# Mutations in a nanobody against a Bacteriovoracales high-potential iron-sulfur protein

## The starting design

The starting design is a 118-residue nanobody modelled against a high-potential iron-sulfur protein from Bacteriovoracales. All structures and shifts in binding described here are computed, and none has been checked by experiment.

Target: MDRRKFFMSGALGLASLVGARSVLANECKVGAEPAGKKVAKNKERLDYVVNAADAKSHAKYKAGSTCANCKFYKKAKEEGGYAPCPMLANKYVSNCGWCKSYAAAK

Starting nanobody: QVKLEESGGGLVQAGGSLRLSCAASGRTDSIFLMGWFRQTPGKERELVAAIMWGNGDTHYADSVKGRFTISRDNAKSTVYLQMNSLKPEDTAVYYCAADLDDYTGMYWGPGTQVTVSS

Backbone model:
Amino acid sequence: MDRRKFFMSGALGLASLVGARSVLANECKVGAEPAGKKVAKNKERLDYVVNAADAKSHAKYKAGSTCANCKFYKKAKEEGGYAPCPMLANKYVSNCGWCKSYAAAK
Amino acid sequence: QVKLEESGGGLVQAGGSLRLSCAASGRTDSIFLMGWFRQTPGKERELVAAIMWGNGDTHYADSVKGRFTISRDNAKSTVYLQMNSLKPEDTAVYYCAADLDDYTGMYWGPGTQVTVSS
Repeated sequence: MDRRKFFMSGALGLASLVGARSVLANECKVGAEPAGKKVAKNKERLDYVVNAADAKSHAKYKAGSTCANCKFYKKAKEEGGYAPCPMLANKYVSNCGWCKSYAAAK
Repeated sequence: QVKLEESGGGLVQAGGSLRLSCAASGRTDSIFLMGWFRQTPGKERELVAAIMWGNGDTHYADSVKGRFTISRDNAKSTVYLQMNSLKPEDTAVYYCAADLDDYTGMYWGPGTQVTVSS
């Protein structure tokens, strides 16, 4: 067993890929869809993806762009990592998501 | 709710200009953004320009940057789109849109045709 004395420094260890978010470069974990809300689906419109990692080959995609930092993302209404986006008919979009109408918040 | 009324569409030669106007009436006290979308047959509506109502920040589609300017008159709940250097590919129905901060979805005007002849 490769358990080390310092599990806090071992957060970079091999046993927890998901729990070491700060170590696994920019991996965004898509939250559970909010119950009772209409949620935008992958490629529904505007080339929307639930996880921006799936947009990295898109011609308009720029690294670091997600709904979480988009000016159209209604952060004040966020529930469980989702919020309404007017560009997707106010359906809830993942804060890990992206679409081709992305606009960086100031 | 909110009613949107566009004006200013029409036929123009390439290189020409048009100015669209859109007045919002009804429940205008909670506007999150107003803007312009356009649609050609068989394609989804695409964002052309938007203005965030709280701070006046603007956004443009790449295809119109440098040619189109969105502006507003907050007191009249009115948004304008100045369209310069028009190209045939700008031909579309242009829809004014308003989004309220209330989950009711985006409100749309009836649309105005813009036709740019080559």

Numbering is sequential along each chain and follows no antibody scheme. The nanobody covers the target's Phe72, Pro86 and Met87 with mostly hydrophobic residues from its binding loops (CDRs) and framework. Its Asp57, Asp99 and Asp101 form salt bridges with target Lys71, Lys74 and Lys77, respectively. Each variant is made from and compared with the reference, the best design up to that point.

## Leu33Phe/Asp57Val

Leu33Phe/Asp57Val weakens predicted binding. In CDR1, Phe33 keeps leucine's contacts with target Phe72 and Pro86 and also reaches Met87. In CDR2, Val57 only rests against target Lys71, where aspartate formed a salt bridge. The lost charge pairing may outweigh the added packing, and the reference stays.

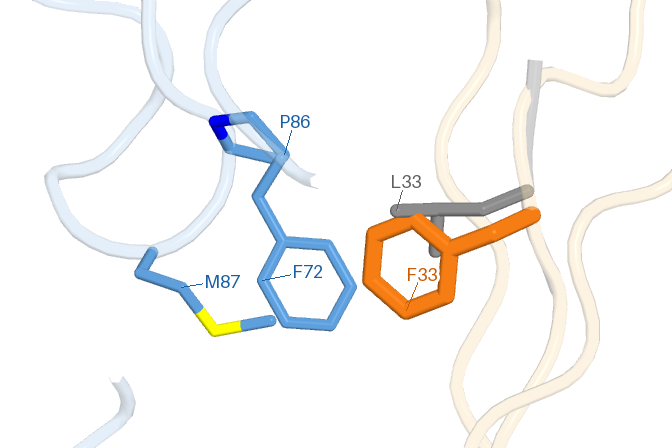
Leu33Phe beside target Phe72, Pro86 and Met87, with the old side chain gray, the new one orange and target residues blue. Throughout, dashed lines are the polar contacts of just the one model drawn; the text goes by what most predictions agree on, which may be fewer bonds.

## Leu33Phe/Tyr103Trp

With Leu33Phe/Tyr103Trp, predicted affinity is higher, and this variant becomes the reference. Phe33 again extends to target Met87. In CDR3, Trp103 gives up tyrosine's packing on target Lys77 and Pro84 and only grazes Asn90. Fuller coverage of the hydrophobic patch is a plausible cause, although neither mutation is tested alone.

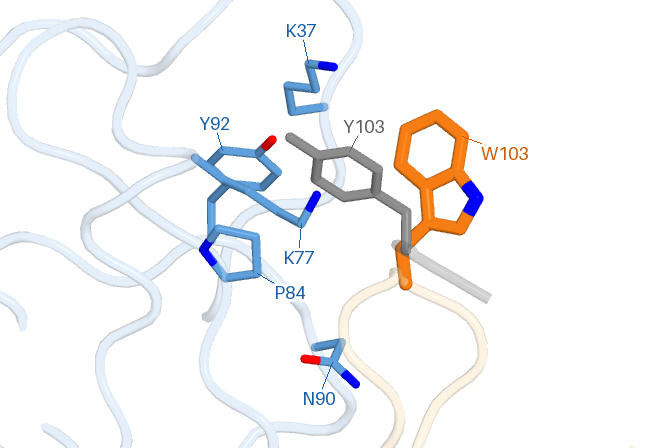
Tyr103Trp with target Lys77, Pro84 and Asn90.

## Asp102Glu/Met106Phe

Predicted binding is weaker for Asp102Glu/Met106Phe, which is set aside. Both positions lie in CDR3. Glu102 loses the backbone hydrogen bond that aspartate made to target Lys74, while Phe106 lies against target Pro86 as methionine did. The bulkier, stiffer ring finds no new partner.

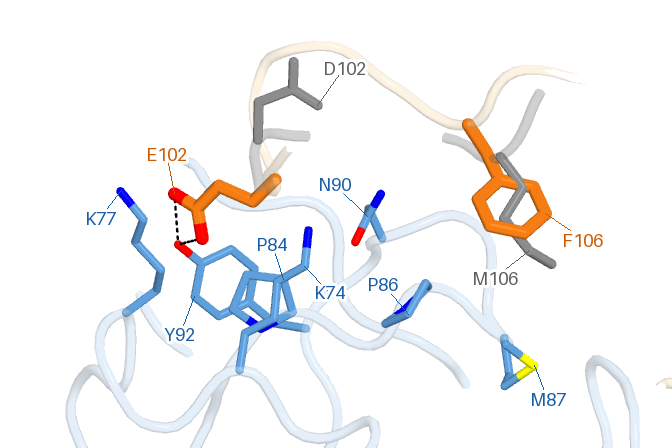
Asp102Glu/Met106Phe with target Lys74, Lys77 and Pro86.

## Asp57Tyr

Asp57Tyr gives much lower predicted affinity and is dropped. In the reference, Asp57 pairs with target Lys71 and Lys106. A large neutral ring cannot balance those charges, which may explain why the variant has no reliable modelled position on the target.

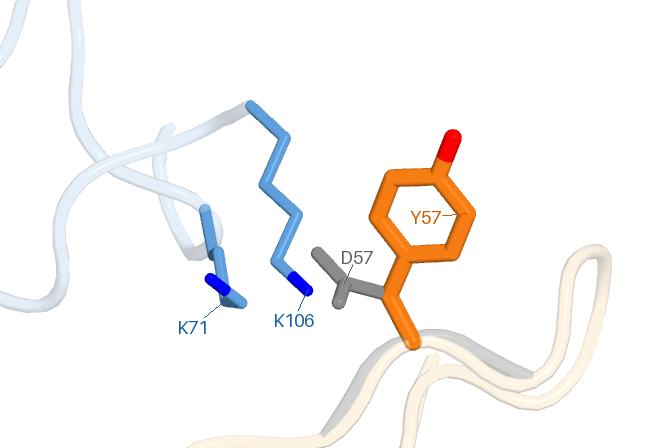
Asp57Tyr, overlaid on the earlier pose, with target Lys71 and Lys106.

## Thr58Ala/Asp99Gly

Thr58Ala/Asp99Gly makes predicted binding far weaker and is not kept. No dependable complex emerges. Thr58 in CDR2 only brushed target Lys71, whereas Asp99 in CDR3 paired with target Lys74, packed against Pro86 and hydrogen-bonded to Asn90. Removing the aspartate side chain is the likelier cause, though the pair leaves this open.

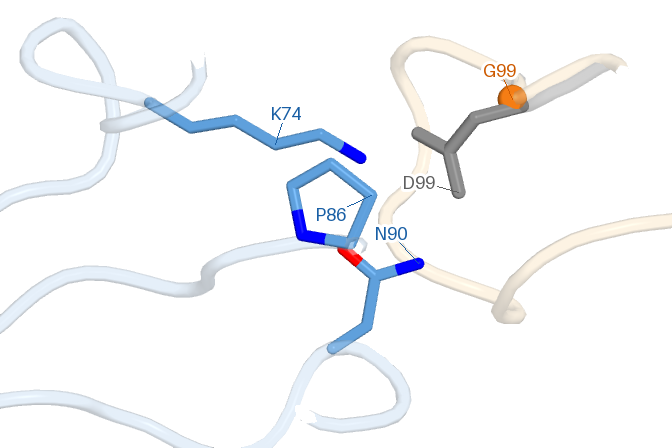
Asp99Gly, overlaid on the earlier pose, with target Lys74, Pro86 and Asn90.

## Asp102Glu/Gly105Leu

Asp102Glu/Gly105Leu raises predicted affinity and is carried forward. Asp102 had a backbone hydrogen bond to target Lys74 and Gly105 grazed Asn90, yet neither replacement touches the target consistently. The contacts do not explain this gain.

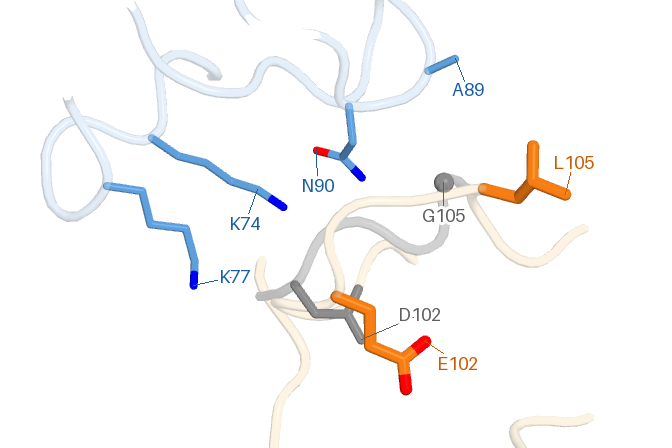
Asp102Glu/Gly105Leu with target Lys74, Lys77 and Asn90.

## Met52Leu

For Met52Leu, predicted binding is weaker, so methionine stays. Either side chain at this CDR2 position sits against target Lys71 and Phe72. Nearby, binder Thr58 gains a backbone hydrogen bond to Lys71, while His59 loses contact with it. Branched leucine may fit less well than flexible methionine.

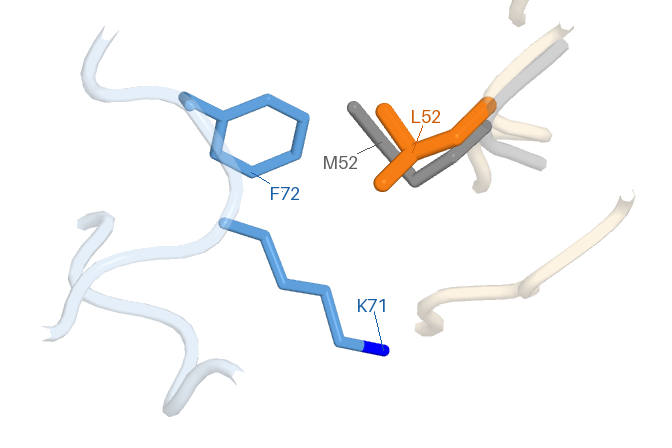
Met52Leu with target Lys71 and Phe72.

## Thr104Asp

Thr104Asp strengthens predicted binding and enters the reference. Threonine at this CDR3 position offered only a backbone hydrogen bond to target Asn90. Aspartate keeps it, forms salt bridges with target Lys74 and Lys77, and packs against Lys77, Pro84 and Asn90. A carboxylate between the lysines appears to outweigh losses elsewhere, including binder Leu100's backbone bond to Lys74.

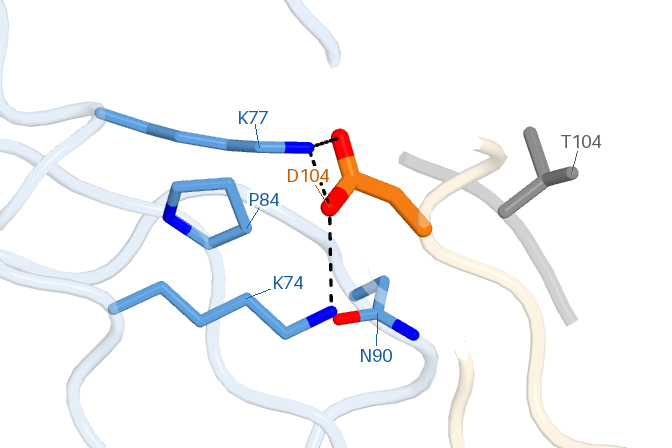
Thr104Asp with target Lys74, Lys77, Pro84 and Asn90, the old binder overlaid on the new pose.

## Thr58Glu/His59Leu

Predicted affinity is much lower with Thr58Glu/His59Leu, and the pair is discarded. Glu58, like threonine, scarcely meets target Lys71. Leu59 retains histidine's contacts with target Lys71 and Phe72 but not Ala103, and binder Ala50 loses Phe72. CDR2 may sit less snugly, although these changes seem modest for so large a drop.

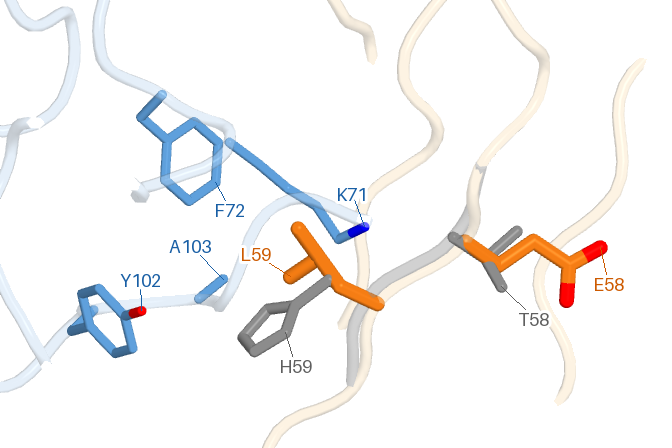
Thr58Glu/His59Leu with target Lys71, Phe72 and Ala103.

## Phe33Tyr/Asp104Thr

Phe33Tyr/Asp104Thr leaves predicted binding far weaker, and the reference stands. Tyr33 covers the same target residues as phenylalanine, but Thr104 forfeits the salt bridges to target Lys74 and Lys77. The reversal of Thr104Asp probably accounts for part of the loss, and a hydroxyl on the hydrophobic patch may add to it.

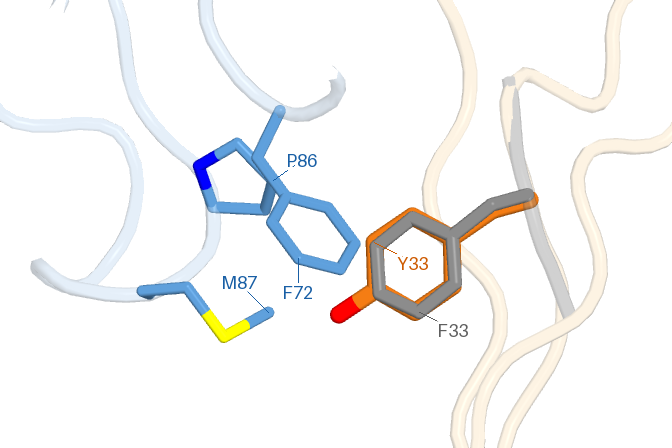
Phe33Tyr with target Phe72, Pro86 and Met87.

## His59Leu/Leu100Tyr

His59Leu/Leu100Tyr sharply lowers predicted affinity and is rejected. Leu59 this time keeps all of histidine's partners. In CDR3, Tyr100 makes a backbone hydrogen bond to target Lys74, which leucine only skimmed, but binder Asp101 and Asp104 lose their salt bridges to that lysine. Either this disturbance or the loss of histidine could be responsible.

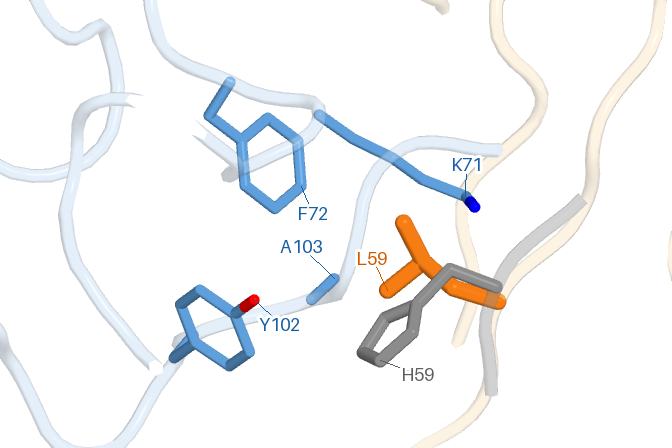
His59Leu with target Lys71, Phe72 and Ala103.

## Asp99Ser

With Asp99Ser, predicted binding is much weaker, so aspartate remains. Serine still touches target Pro86, but trades the Lys74 salt bridge for a hydrogen bond and loses Asn90. Binder Asp101 and Asp104 also lose their salt bridges to Lys74, suggesting that Asp99 organizes the loop around this lysine.

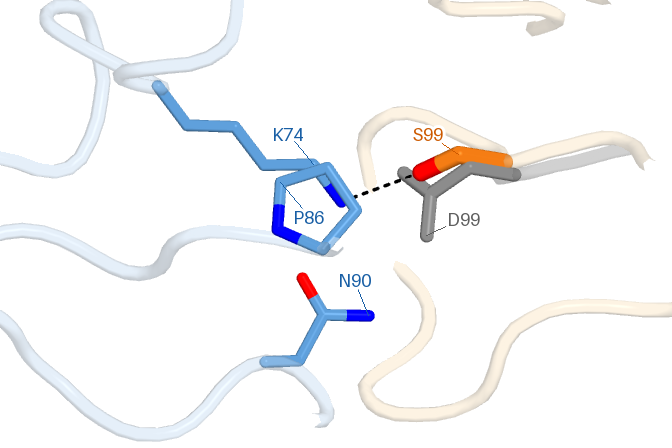
Asp99Ser with target Lys74, Pro86 and Asn90.

## Asp57Gln

Asp57Gln has lower predicted affinity and is not adopted. Glutamine lies against target Lys71 without aspartate's salt bridge and loses contact with target Lys106. Together with the valine and tyrosine variants, this suggests that the site needs negative charge, which polarity alone does not replace.

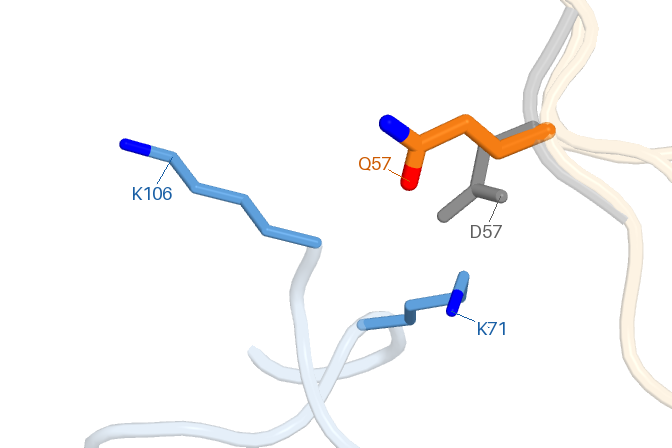
Asp57Gln with target Lys71 and Lys106.

## Leu105Met

Predicted binding is essentially unchanged by Leu105Met, and leucine is retained. Both side chains make only glancing contact with target Asn90, consistent with a position at the rim of the interface.

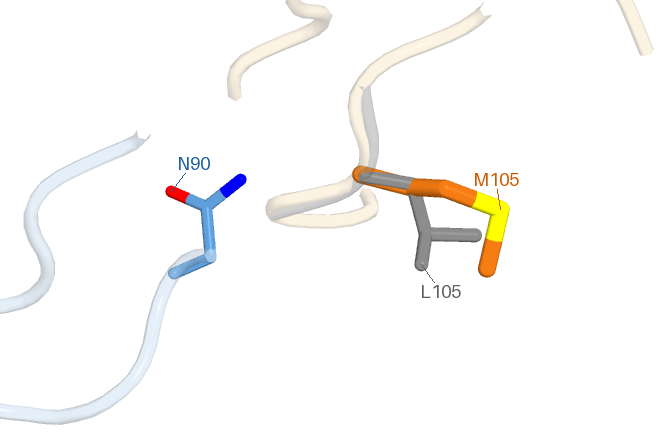
Leu105Met with target Asn90.

## Phe33Arg/Glu102Tyr

For Phe33Arg/Glu102Tyr, predicted affinity is far lower, and the reference holds. The variant cannot be placed on the target with confidence. Arginine would bring positive charge to the patch of target Phe72, Pro86 and Met87, while tyrosine removes an acid near target Lys77. Both could be unfavorable on this lysine-rich face.

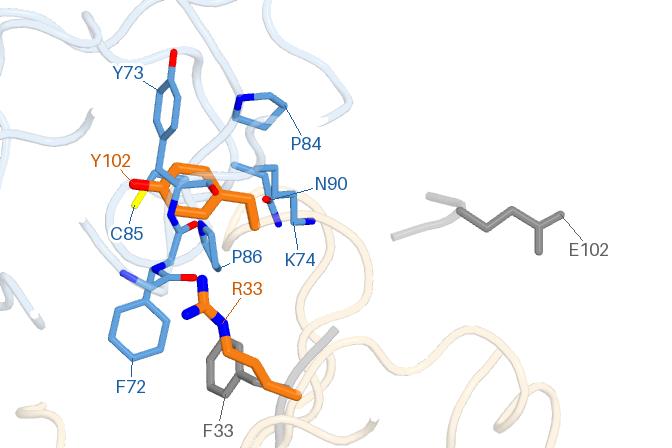
Phe33Arg/Glu102Tyr, overlaid on the earlier pose, with target Phe72, Lys74 and Pro86.

## Asp29Ser

Asp29Ser leaves predicted affinity about the same and is not carried forward. Neither residue at this CDR1 position has a lasting contact with the target, so charge here seems to matter little.

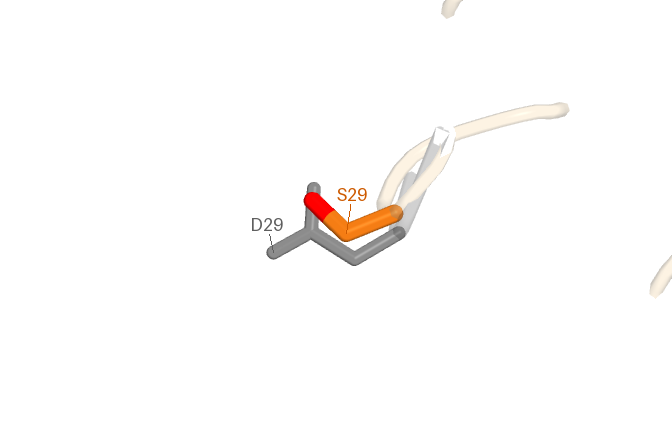
Asp29Ser, with no target residue near enough to show.

## Asp101Val

Predicted binding is weaker with Asp101Val, and aspartate is kept. Valine loses the salt bridge to target Lys74 and the backbone hydrogen bond to Lys77. Binder Asp104 also loses its Lys74 salt bridge and some packing, so the CDR3 acids appear to support one another.

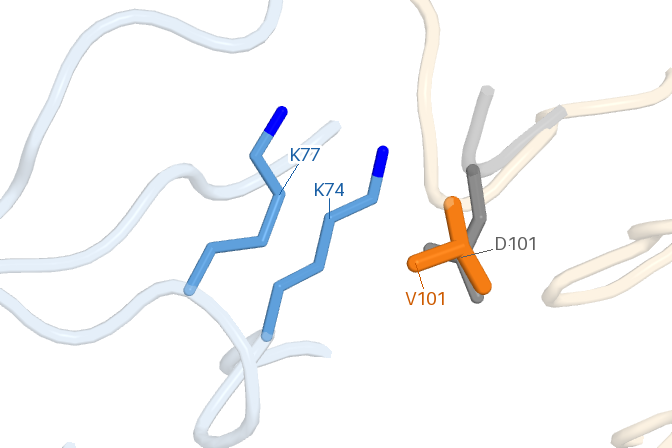
Asp101Val with target Lys74 and Lys77.

## Leu100Glu

Leu100Glu gives higher predicted affinity and becomes the reference. Glu100 makes a backbone hydrogen bond to target Lys74, which leucine hardly reached. Binder Glu102 gains a backbone bond to target Lys77, while Asp101 exchanges its Lys74 salt bridge for packing. The new side chain forms no salt bridge, so the benefit may come from loop shape or longer-range attraction to the lysines.

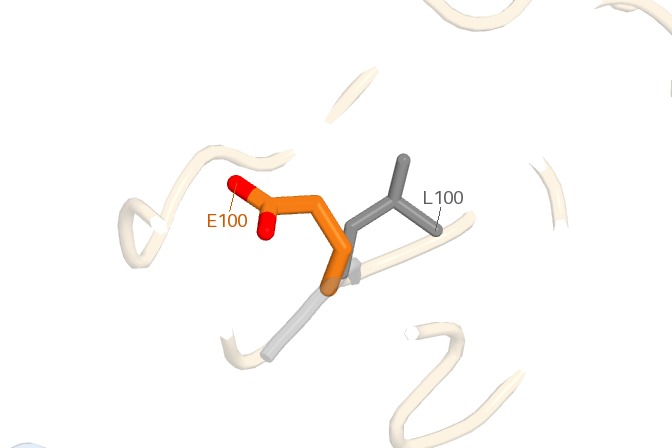
Leu100Glu, with no target residue near enough to show.

## The resulting design

The best design carries Leu33Phe/Leu100Glu/Asp102Glu/Tyr103Trp/Thr104Asp/Gly105Leu. Its predicted binding is far stronger than that of the starting design, and its interface is modelled with confidence.

Final nanobody: QVKLEESGGGLVQAGGSLRLSCAASGRTDSIFFMGWFRQTPGKERELVAAIMWGNGDTHYADSVKGRFTISRDNAKSTVYLQMNSLKPEDTAVYYCAADEDEWDLMYWGPGTQVTVSS

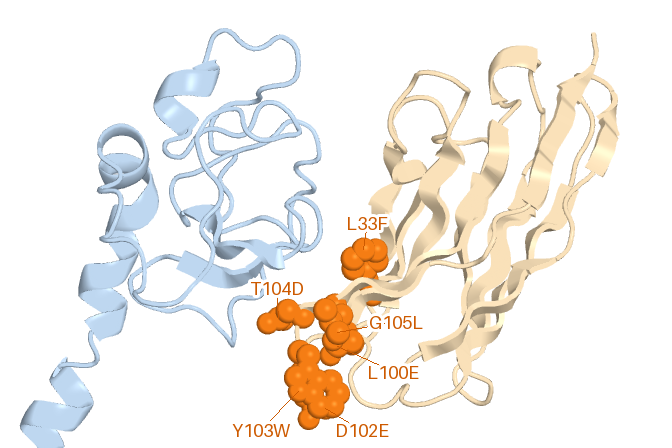
The final complex, with the target pale blue, the binder pale orange and the mutated side chains as orange spheres.

## What the target wants from a binder

The predictions favor a hydrophobic center flanked by acids. Binder Phe32, Phe33, Phe37, Leu47, Ala50, Met52, His59 and Met106 cover target Phe72, Pro86 and Met87. Methionine is preferred to leucine at position 52. Phe33 and His59 appear worth keeping, although both are changed only in pairs.

On one flank, binder Asp57 meets target Lys71 and Lys106. On the other, binder Asp99, Asp101 and Asp104 gather around target Lys74 and Lys77, helped by Glu100. Position 29 tolerates serine and position 105 methionine.

The predictions argue most clearly against neutral replacements for these interface aspartates, especially at position 99 or with a bulky ring at position 57. Less certainly, they disfavor polar or positive groups on the hydrophobic patch.